Mutating a minibinder against a YdeI/OmpD-associated family protein

Target, a YdeI/OmpD-associated family protein from Lapidilactobacillus: MFDPQKLKFDHYPQRYIANPPAELQPALAPWQTQTTPTANTDLRLIFVYDLPAMKTAIDQVAQDHQLSATGYLYLAYPKLASKKYPGIHRDDLFPFLNVDDTTGEVGQTGLKFSRMVSFDQDFTVVGLKWLKSAPRSRDSADQRVATYQDQVANLQTRLTASDPQVGQLFAALTPGYQRDWTRYVYSPKTTATQDKHLALCQDALRQGFRNLTQYQQARRRQ

Starting minibinder: MDYDEFKEDIEGHLFIVQYATKKKYKPEFAKRLTDIFFENKGDISAEDLAEDLMELIDEEMDLSKLSDSMVEELKENLTEVLENFR

Co-folded model of the target and the binder:
């Protein structure tokens, strides 16, 4: 039996379900909120039984655009282990659909793969969503960095106590870089990982790097 | 059972990472992540566990070629997998 909470059905209030197998139709019927997809559809769940049908479904959603900007396209396909349906091997999906190696986009549809989870014993679900344009400066990552603001002073104090020169280097960083380092040090929940990240922060600042990305790139070249 | 079902969903996540990085993972890696989750889920939030597990995935599959935006999205997706089994 599938789990609607796992699939987050209640997070997508406008739902359209297509081609369900007969045995699942009674359990899925209460979740159908629309008789046809619209531009406001938040979830399109489409059962597909072979790779050409999967490609056709993706192309159709991309063409009709009846999926909201924040909506999700779920494609349910048969598992190899299913005794009811010929299974689709997961390794065949992305080559068949011409999925872009960098973005996850299916061809030029504007839809990209973002998750793959079990639906039930017979089906796997892959999730696709619209490929975003350039990210805004205040995305979800920016909000998580902002929640570490109170800890910036704590990190400043610890770095200064360890080495006054490192403390001065940290103080000279922009507020954004200071918050990024603070998140890096304090976001882990184990003391061992926090201590590892603190040591890496100290080493990066001593070598003149301003952020973790610059430091990691330089280490890989060595 | 929750263990096997969780491991299957972790393997789905690792499949996405494998395609994005073109790096395979050792056969026992999914089991290792699963064991870590069930050992810690009572004490550590899904978001914090996802952060720590993504570090192990980076060690195993080398996320260095992925953009920061893609890595953040993979972590958000992993967090959702973990939340489903808490």
């Amino acid at each position: 039996m599938f789990d609607p909470q796992k699939l987050k059905f209640d997070h997508y209030p406008q739902r359209y379900i297509a081609n369900p197998p007969a045995e699942l139709q009674p359990a899925l019927a209460p979740w159908q909120t629309q008789t046809t997809p619209t531009a406001n559809t938040d979830l399109r769940l489409i059962f597909v039984y072979d790779l050409p049908a999967m490609k056709t479904a993706i192309d159709q959603v991309a063409q009709d655009h009846q999926l909201s900007a924040t909506g999700y396209l779920y494609l349910a396909y048969p598992k190899l282990a299913s005794k009811k349906y010929p299974g689709i091997h997961r390794d065949d999906l992305f080559p068949f659909l011409n999925v872009d190696d960098t973005t996850g986009e299916v061809g030029q549809t504007g839809l990209k793969f973002s998750r793959m989870v079990s639906f039930d014993q017979d089906f796997t679900v892959v999730g696709l969503k619209w490929l975003k344009s350039a990210p805004r400066s205040r995305d979800s990552a920016d909000q998580r960095v902002a929640t570490y603001q109170d800890q910036v002073a704590n990190l400043q104090t610890r770095l200064t106590a360890s080495d006054p020169q490192v403390g001065q280097l940290f103080a000279a960083l922009t507020p954004g870089y200071q918050r990024d380092w603070t998140r890096y040090v304090y976001s882990p929940k184990t003391t061992a990982t926090q201590d590892k990240h603190l040591a890496l922060c100290q080493d990066a600042l001593r070598q003149g790097f301003r952020n973790l990305t610059q430091y990691q790139q330089a280490r890989r070249r060595q | 059972m929750d263990y096997d079902e969780f491991k299957e969903d972790i393997e789905g996540h690792l499949f996405i990472v494998q395609y994005a990085t073109k790096k395979k993972y050792k056969p026992e890696f999914a089991k290792r992540l699963t064991d870590i989750f069930f050992e810690n889920k009572g004490d550590i939030s899904a978001e914090d566990l996802a952060e720590d597990l993504m570090e192990l995935i980076d060690e195993e599959m080398d996320l260095s070629k992925l953009s920061d935006s893609m890595v953040e999205e993979l972590k958000e997706n992993l967090t959702e997998v973990l939340e489903n089994f808490r």

All structures here are computed, so every effect on binding is a prediction rather than a measurement.

1. What does E83H do in the binder's fourth helix? Result: predicted binding is essentially unchanged. Glu83 only grazes the target's Lys8, and histidine finds no lasting partner. The binder shifts, and its Glu73 gains a hydrogen bond to the target's Ser114, but the starting design remains the baseline.

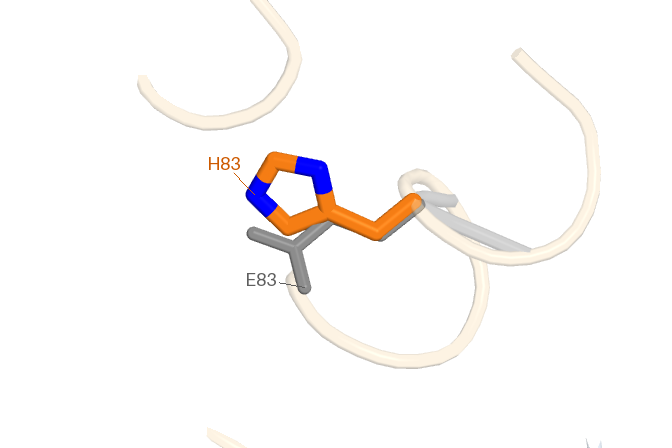
E83H, with the old binder overlaid on the new pose and no target residue near enough to draw; close-ups show the old side chain in gray, the new in orange and target residues in blue. Each close-up shows one of several predicted models, with close polar atoms joined by dashes; some don't hold up in repeat predictions, and the text doesn't count them.

2. Does removing a charge from the third helix with E51Q matter? Result: the mutation is predicted to leave binding about where it was. Glu51 brushes the target's Arg183, while in the shifted pose glutamine brushes Asp180 instead. Neither engages firmly, and the baseline stays.

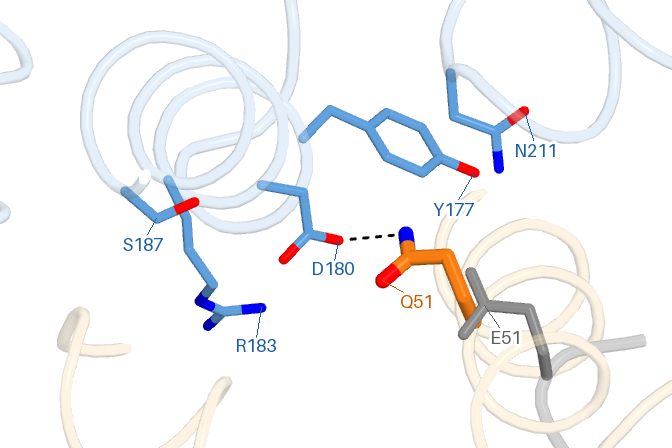
E51Q with the target's Tyr177, Asp180 and Arg183.

3. How does E11V fare in the first helix? Result: there is no real change in predicted binding. Glutamate and valine both sit at the fringe of the target's Arg90, so the charge seems to contribute little. The pose moves and the binder's Glu73 again bonds to the target's Ser114, but valine is not kept.

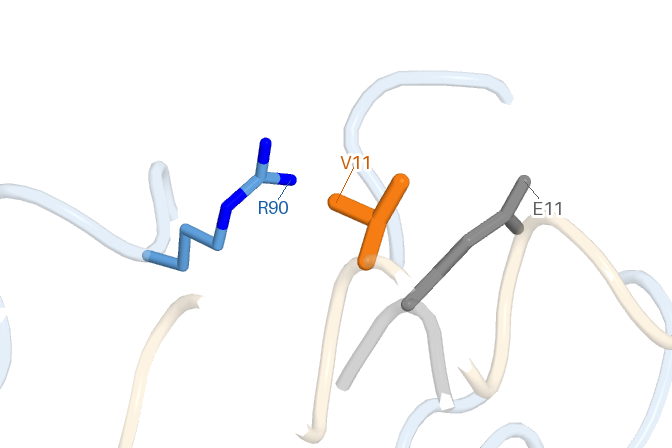
E11V beside the target's Arg90.

4. What about N84D, near the binder's C-terminus? Result: binding is predicted to stay much the same. Asn84 rests against the target's Lys6 and hydrogen-bonds to its backbone. Aspartate keeps only the packing, and as the pose shifts, the binder's Ile16 leaves the target's Phe94. A negative charge near lysine may offset these losses. The baseline holds.

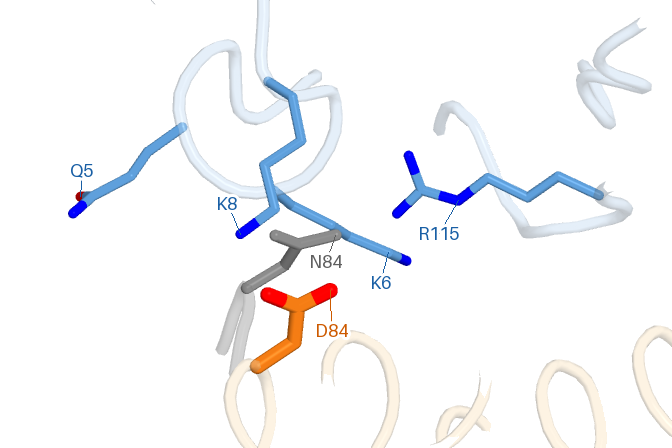
N84D with the target's Lys6, Lys8 and Arg115.

5. What happens when E73D shortens an acidic side chain in the fourth helix? Result: this is predicted to strengthen binding. Like glutamate, Asp73 forms salt bridges with Lys112 and Lys129 on the target's strands, and it also packs against Ser114. The binder resettles, with His13 lying against the target's Arg115 and hydrogen-bonding to the Met116 backbone, and Tyr19 meeting the target's Pro95. The shorter acid probably allows a closer fit while preserving the charge pairing. This mutant becomes the baseline.

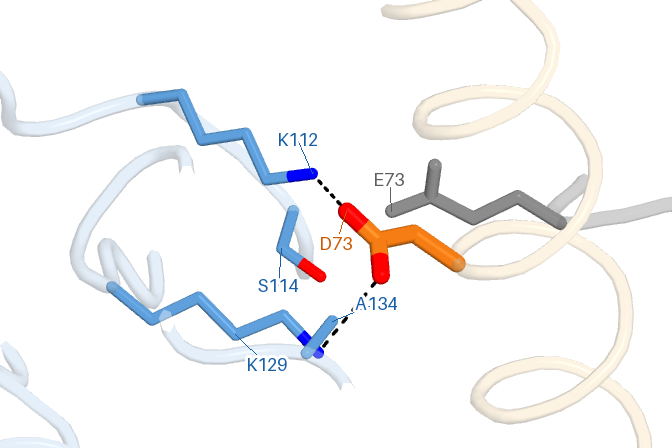
E73D among the target's Lys112, Ser114 and Lys129.

6. What is the effect of E8A in the first helix? Result: the mutation is predicted to weaken binding. The binder's Glu8 pairs with the target's Lys79 and leans on Ser118, whereas alanine has neither the charge nor the reach to do so. A salt bridge gained between the binder's Glu55 and the target's Lys196 apparently cannot compensate, and Glu8 is retained.

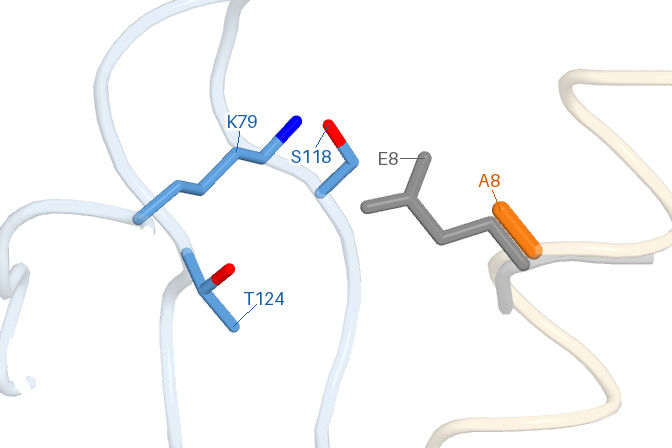
E8A with the target's Lys79, Ser118 and Thr124.

7. And G12S, one turn further along? Result: it is predicted to weaken binding severely. Gly12 lies just within reach of the target's Arg90 and Met116. With serine there, the model cannot place the binder reliably, so there are no new contacts to interpret. A plausible explanation is that this face of the helix approaches too closely to accommodate a side chain. Glycine stays.

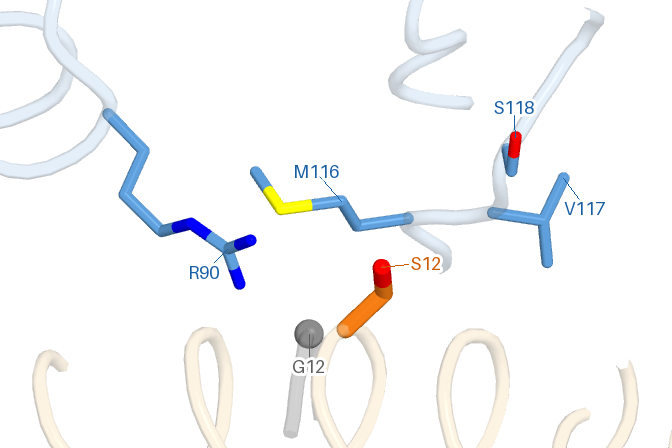
G12S with the target's Arg90, Met116, Val117 and Ser118.

8. How does the first helix respond to H13Q/Y19I? Result: together they are predicted to weaken binding. In the baseline, His13 contacts the target's Arg115 and the Met116 backbone, while Tyr19 lies against the target's Phe94, Pro95 and Val99, hydrogen-bonding to the Val99 backbone. The mutant has no trustworthy pose. Both mutations remove rings from the interface, but their effects cannot be separated, and neither is kept.

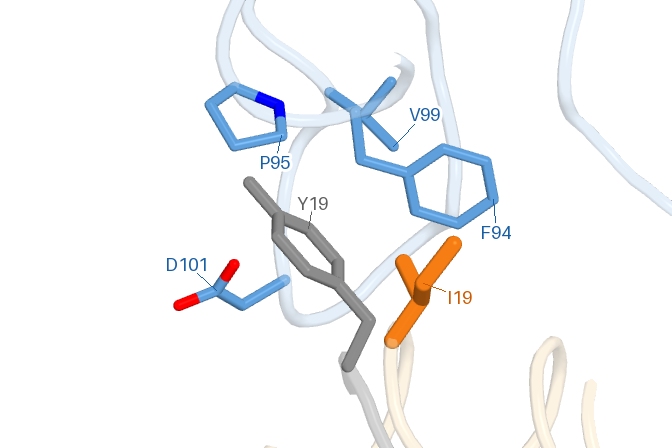
Y19I, with the mutant overlaid on the earlier pose, near the target's Phe94, Pro95 and Val99.

9. What does E51S do in the third helix? Result: weaker binding is predicted. Glu51 now sits near the like-charged Asp139 of the target, and serine makes no stable contact. Removing that repulsion might seem helpful, yet the binder's His13 loses the target's Arg115 and Met116, and its Ile16 loses Phe94. Glutamine was tolerated earlier, so serine's poorer helix propensity may matter more than charge; the local contacts do not explain the outcome. The baseline is unchanged.

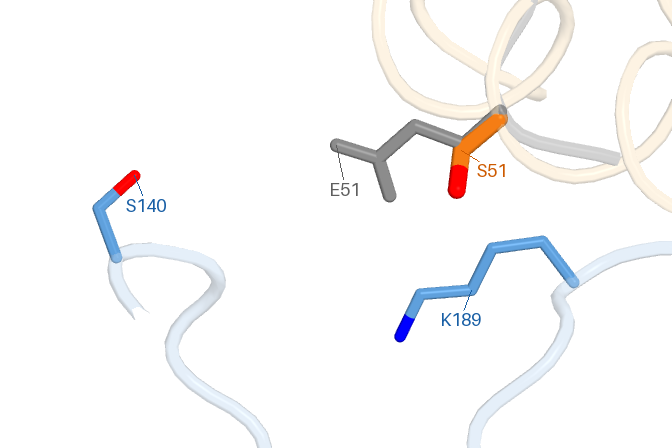
E51S with the target's Ser140 and Lys189.

10. Does a hydrophobic side chain, E83L, make a difference in the fourth helix? Result: predicted binding hardly moves. Leucine, like histidine before it, gives up a glancing contact with the target's Lys8 and finds nothing else. The binder's His13 and Asn84 lose their hydrogen bonds to the target backbone, and Asp73 no longer packs on the target's Ser114, all without evident cost. Glu83 remains.

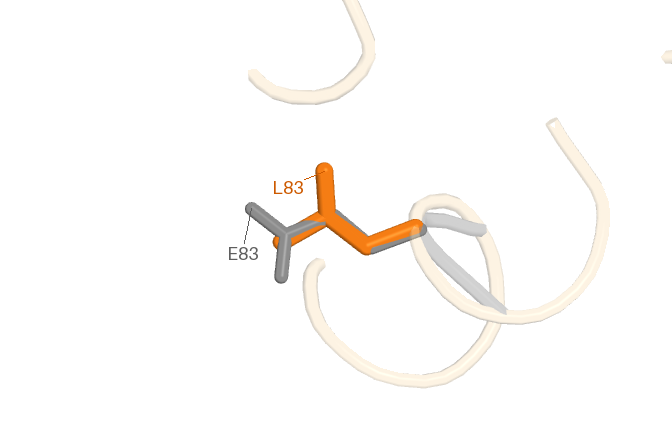
E83L, with the old binder overlaid on the new pose and no target residue in drawing range.

11. What about E80M, a turn earlier in that helix? Result: the mutation is predicted to strengthen binding greatly. Glu80 packs against the target's Lys8 and forms a salt bridge with Arg115; methionine packs against both. Lysine and arginine have long hydrocarbon stems, and covering them with a flexible nonpolar side chain may be worth more than an exposed ion pair. Elsewhere, the binder's Tyr25 gains a hydrogen bond to the target's Arg90, while its Glu5 and Glu59 lose salt bridges to Lys6 and Lys196. Met80 joins the baseline.

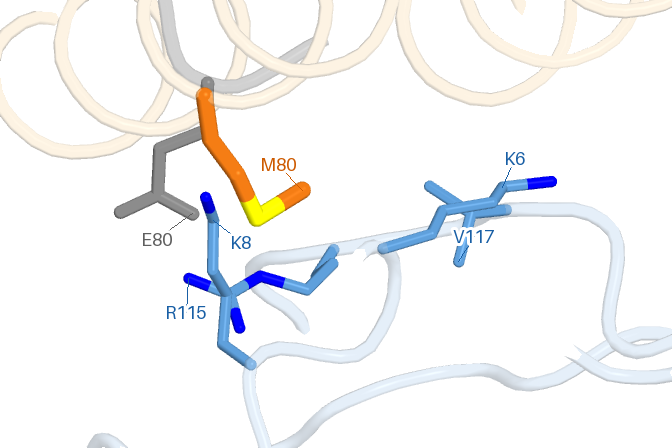
E80M with the target's Lys6, Lys8, Arg115 and Val117.

12. What follows from R32E/D73E, in the second and fourth helices? Result: the pair is predicted to weaken binding. Position 32 stays peripheral, skimming the target's Lys196 instead of Ala192. Glu73 keeps the salt bridges to the target's Lys112 and Lys129 but loses aspartate's packing against Ser114 and Lys129. Hydrogen bonds from the binder's His13, Tyr25 and Ser69 disappear, although its Leu56 and Asp58 find new partners. This fits the earlier preference for aspartate, but R32E may contribute too. Both mutations are dropped.

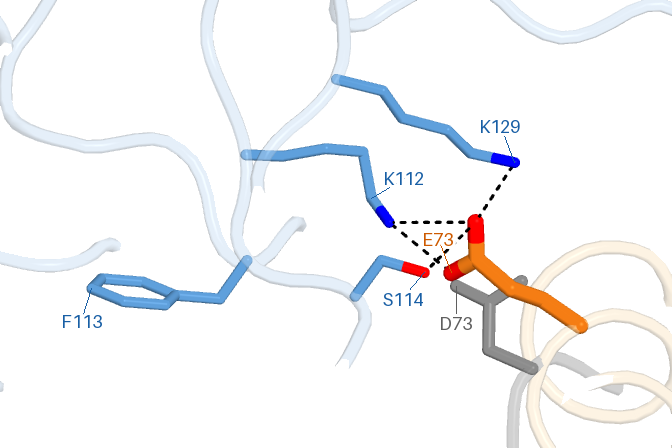
D73E with the target's Lys112, Ser114 and Lys129.

13. How does A20P behave at the end of the first helix? Result: stronger binding is predicted. Ala20 scarcely reaches Asp101 in a target loop, whereas the proline ring packs against it. The binder's Ile16 gains contact with the target's Met116, and Asp73 hydrogen-bonds to Ser114, while the binder's Tyr19 and Tyr25 lose hydrogen bonds. Proline usually disrupts helices, but this near the end it may help shape the turn. It is carried forward.

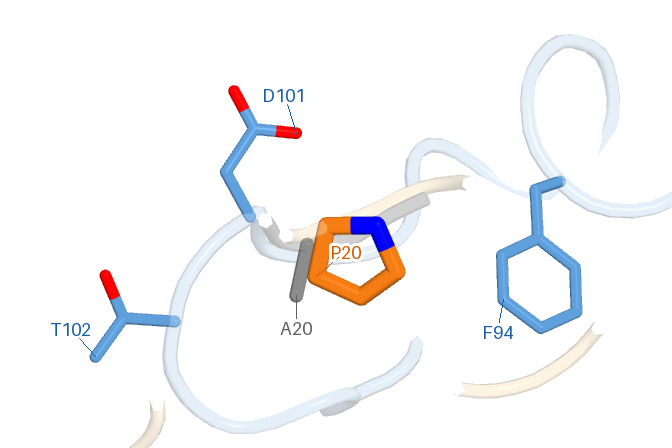
A20P with the target's Phe94, Asp101 and Thr102.

14. What does G12A/K65R do to the first helix and a loop? Result: this mutant is predicted to weaken binding sharply. Ala12 presses against the target's Met116, the pose shifts, and the binder's His13 comes away from Arg115. Arginine at 65, like lysine, only skirts the target's Thr102, though the binder's Ser67 gains a hydrogen bond to that residue's backbone. Given the serine result, crowding at position 12 is the likelier cause, but the pair does not isolate it. The baseline stands.

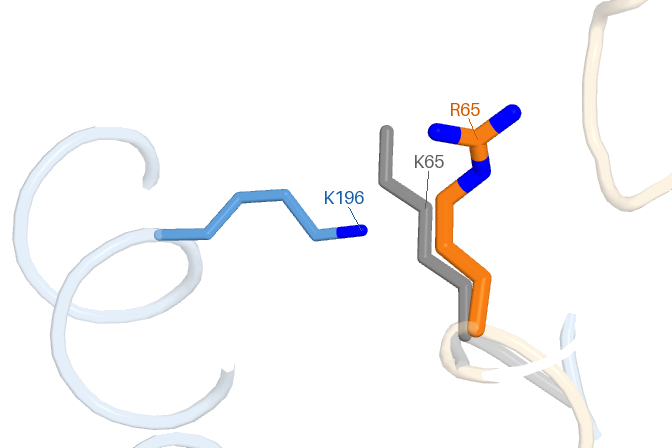
K65R, with the old binder overlaid on the new pose, and the target's Lys196.

15. What comes of D52I/S67T, in the third helix and the following loop? Result: the combination is predicted to strengthen binding. Asp52 has no regular partner, and isoleucine only just reaches the target's Thr213. Ser67 packs against the target's Thr102 and shares a backbone hydrogen bond with it; threonine loses that hold. In the shifted pose, the binder's Tyr25 regains the target's Arg90, while its Tyr19, Pro20 and Met70 each give up some packing. These contacts do not explain the gain, and neither mutation can be credited alone. Both enter the baseline.

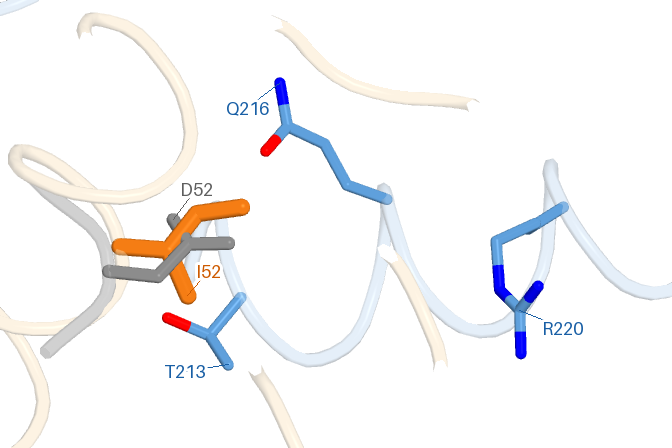
D52I with the target's Thr213, Gln216 and Arg220.

16. Does neutralizing a loop residue with D62N change anything? Result: no appreciable effect on binding is predicted. Neither aspartate nor asparagine makes lasting contact with the target, which probably leaves the charge unimportant. Asp62 stays.

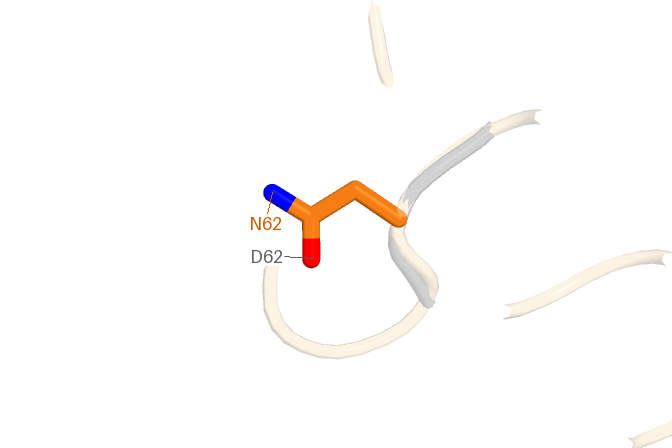
D62N, with the old binder overlaid on the new pose and no target residue close enough to show.

17. How does Y19N fare in the first helix? Result: binding is predicted to be about equal. By now Tyr19 packs only against the target's Phe94. Asparagine keeps that contact and, as the pose shifts, hydrogen-bonds to the Asp100 backbone. The aromatic ring therefore seems dispensable in this baseline, but the mutation offers no advantage and is not adopted.

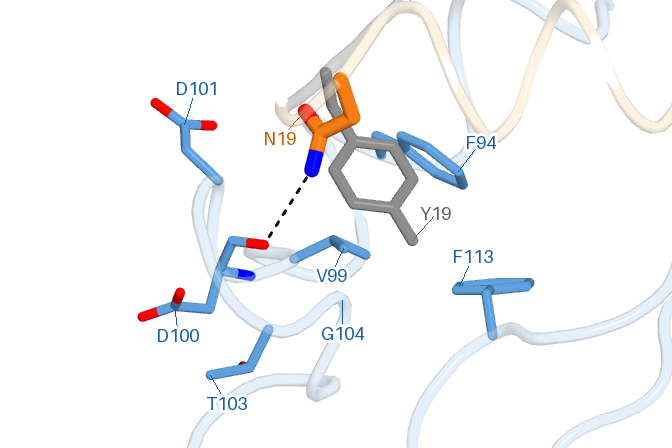
Y19N with the target's Phe94, Val99 and Asp100.

The best design is the mutant from step 15, carrying A20P/D52I/S67T/E73D/E80M. Its interface is modeled with confidence, and it is predicted to bind far more strongly than the start.

Final minibinder: MDYDEFKEDIEGHLFIVQYPTKKKYKPEFAKRLTDIFFENKGDISAEDLAEILMELIDEEMDLSKLTDSMVEDLKENLTMVLENFR

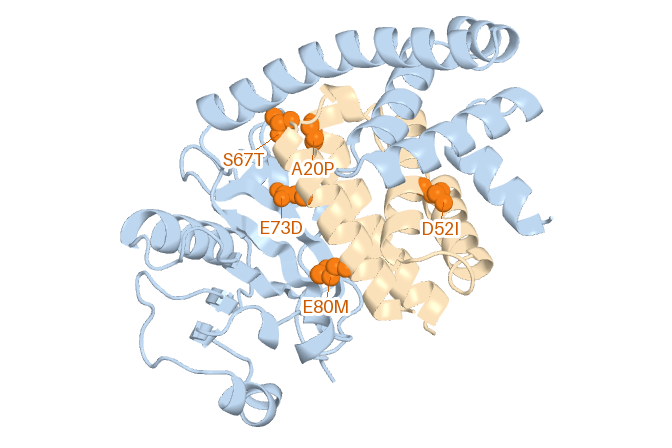
The final complex, with the target in pale blue, the binder in pale orange and the mutated side chains as orange spheres.

What does this target want? The predictions favor a binder whose first and fourth helices fit closely against the target strand running from Lys112 to Ser118. On the first helix, acidic Glu8 and Asp9 pair with the target's Lys79 and Lys6, His13 hydrogen-bonds to the Met116 backbone, and nonpolar Phe15 and Ile16 cover Met116, with Phe15 also reaching Phe94. Glycine is favored at 12 and proline at 20, while 19 accepts tyrosine or asparagine.

On the fourth helix, the predictions favor a short acid at 73 for the target's Lys112 and Lys129, and methionine at 80 against its Lys8 and Arg115. Asn77 and Asn84 supply hydrogen bonds to the target backbone, although 84 tolerates aspartate. Elsewhere, Ile52 and Thr67 are supported only as a pair, and the mutations tried at binder positions 11, 62 and 83 make little difference.

The predictions argue against adding a side chain at 12, trimming Glu8 to alanine, placing serine at 51 or combining H13Q with Y19I. They also caution against answering every basic target residue with an acid, since the largest predicted gain comes from trading a salt bridge for nonpolar packing.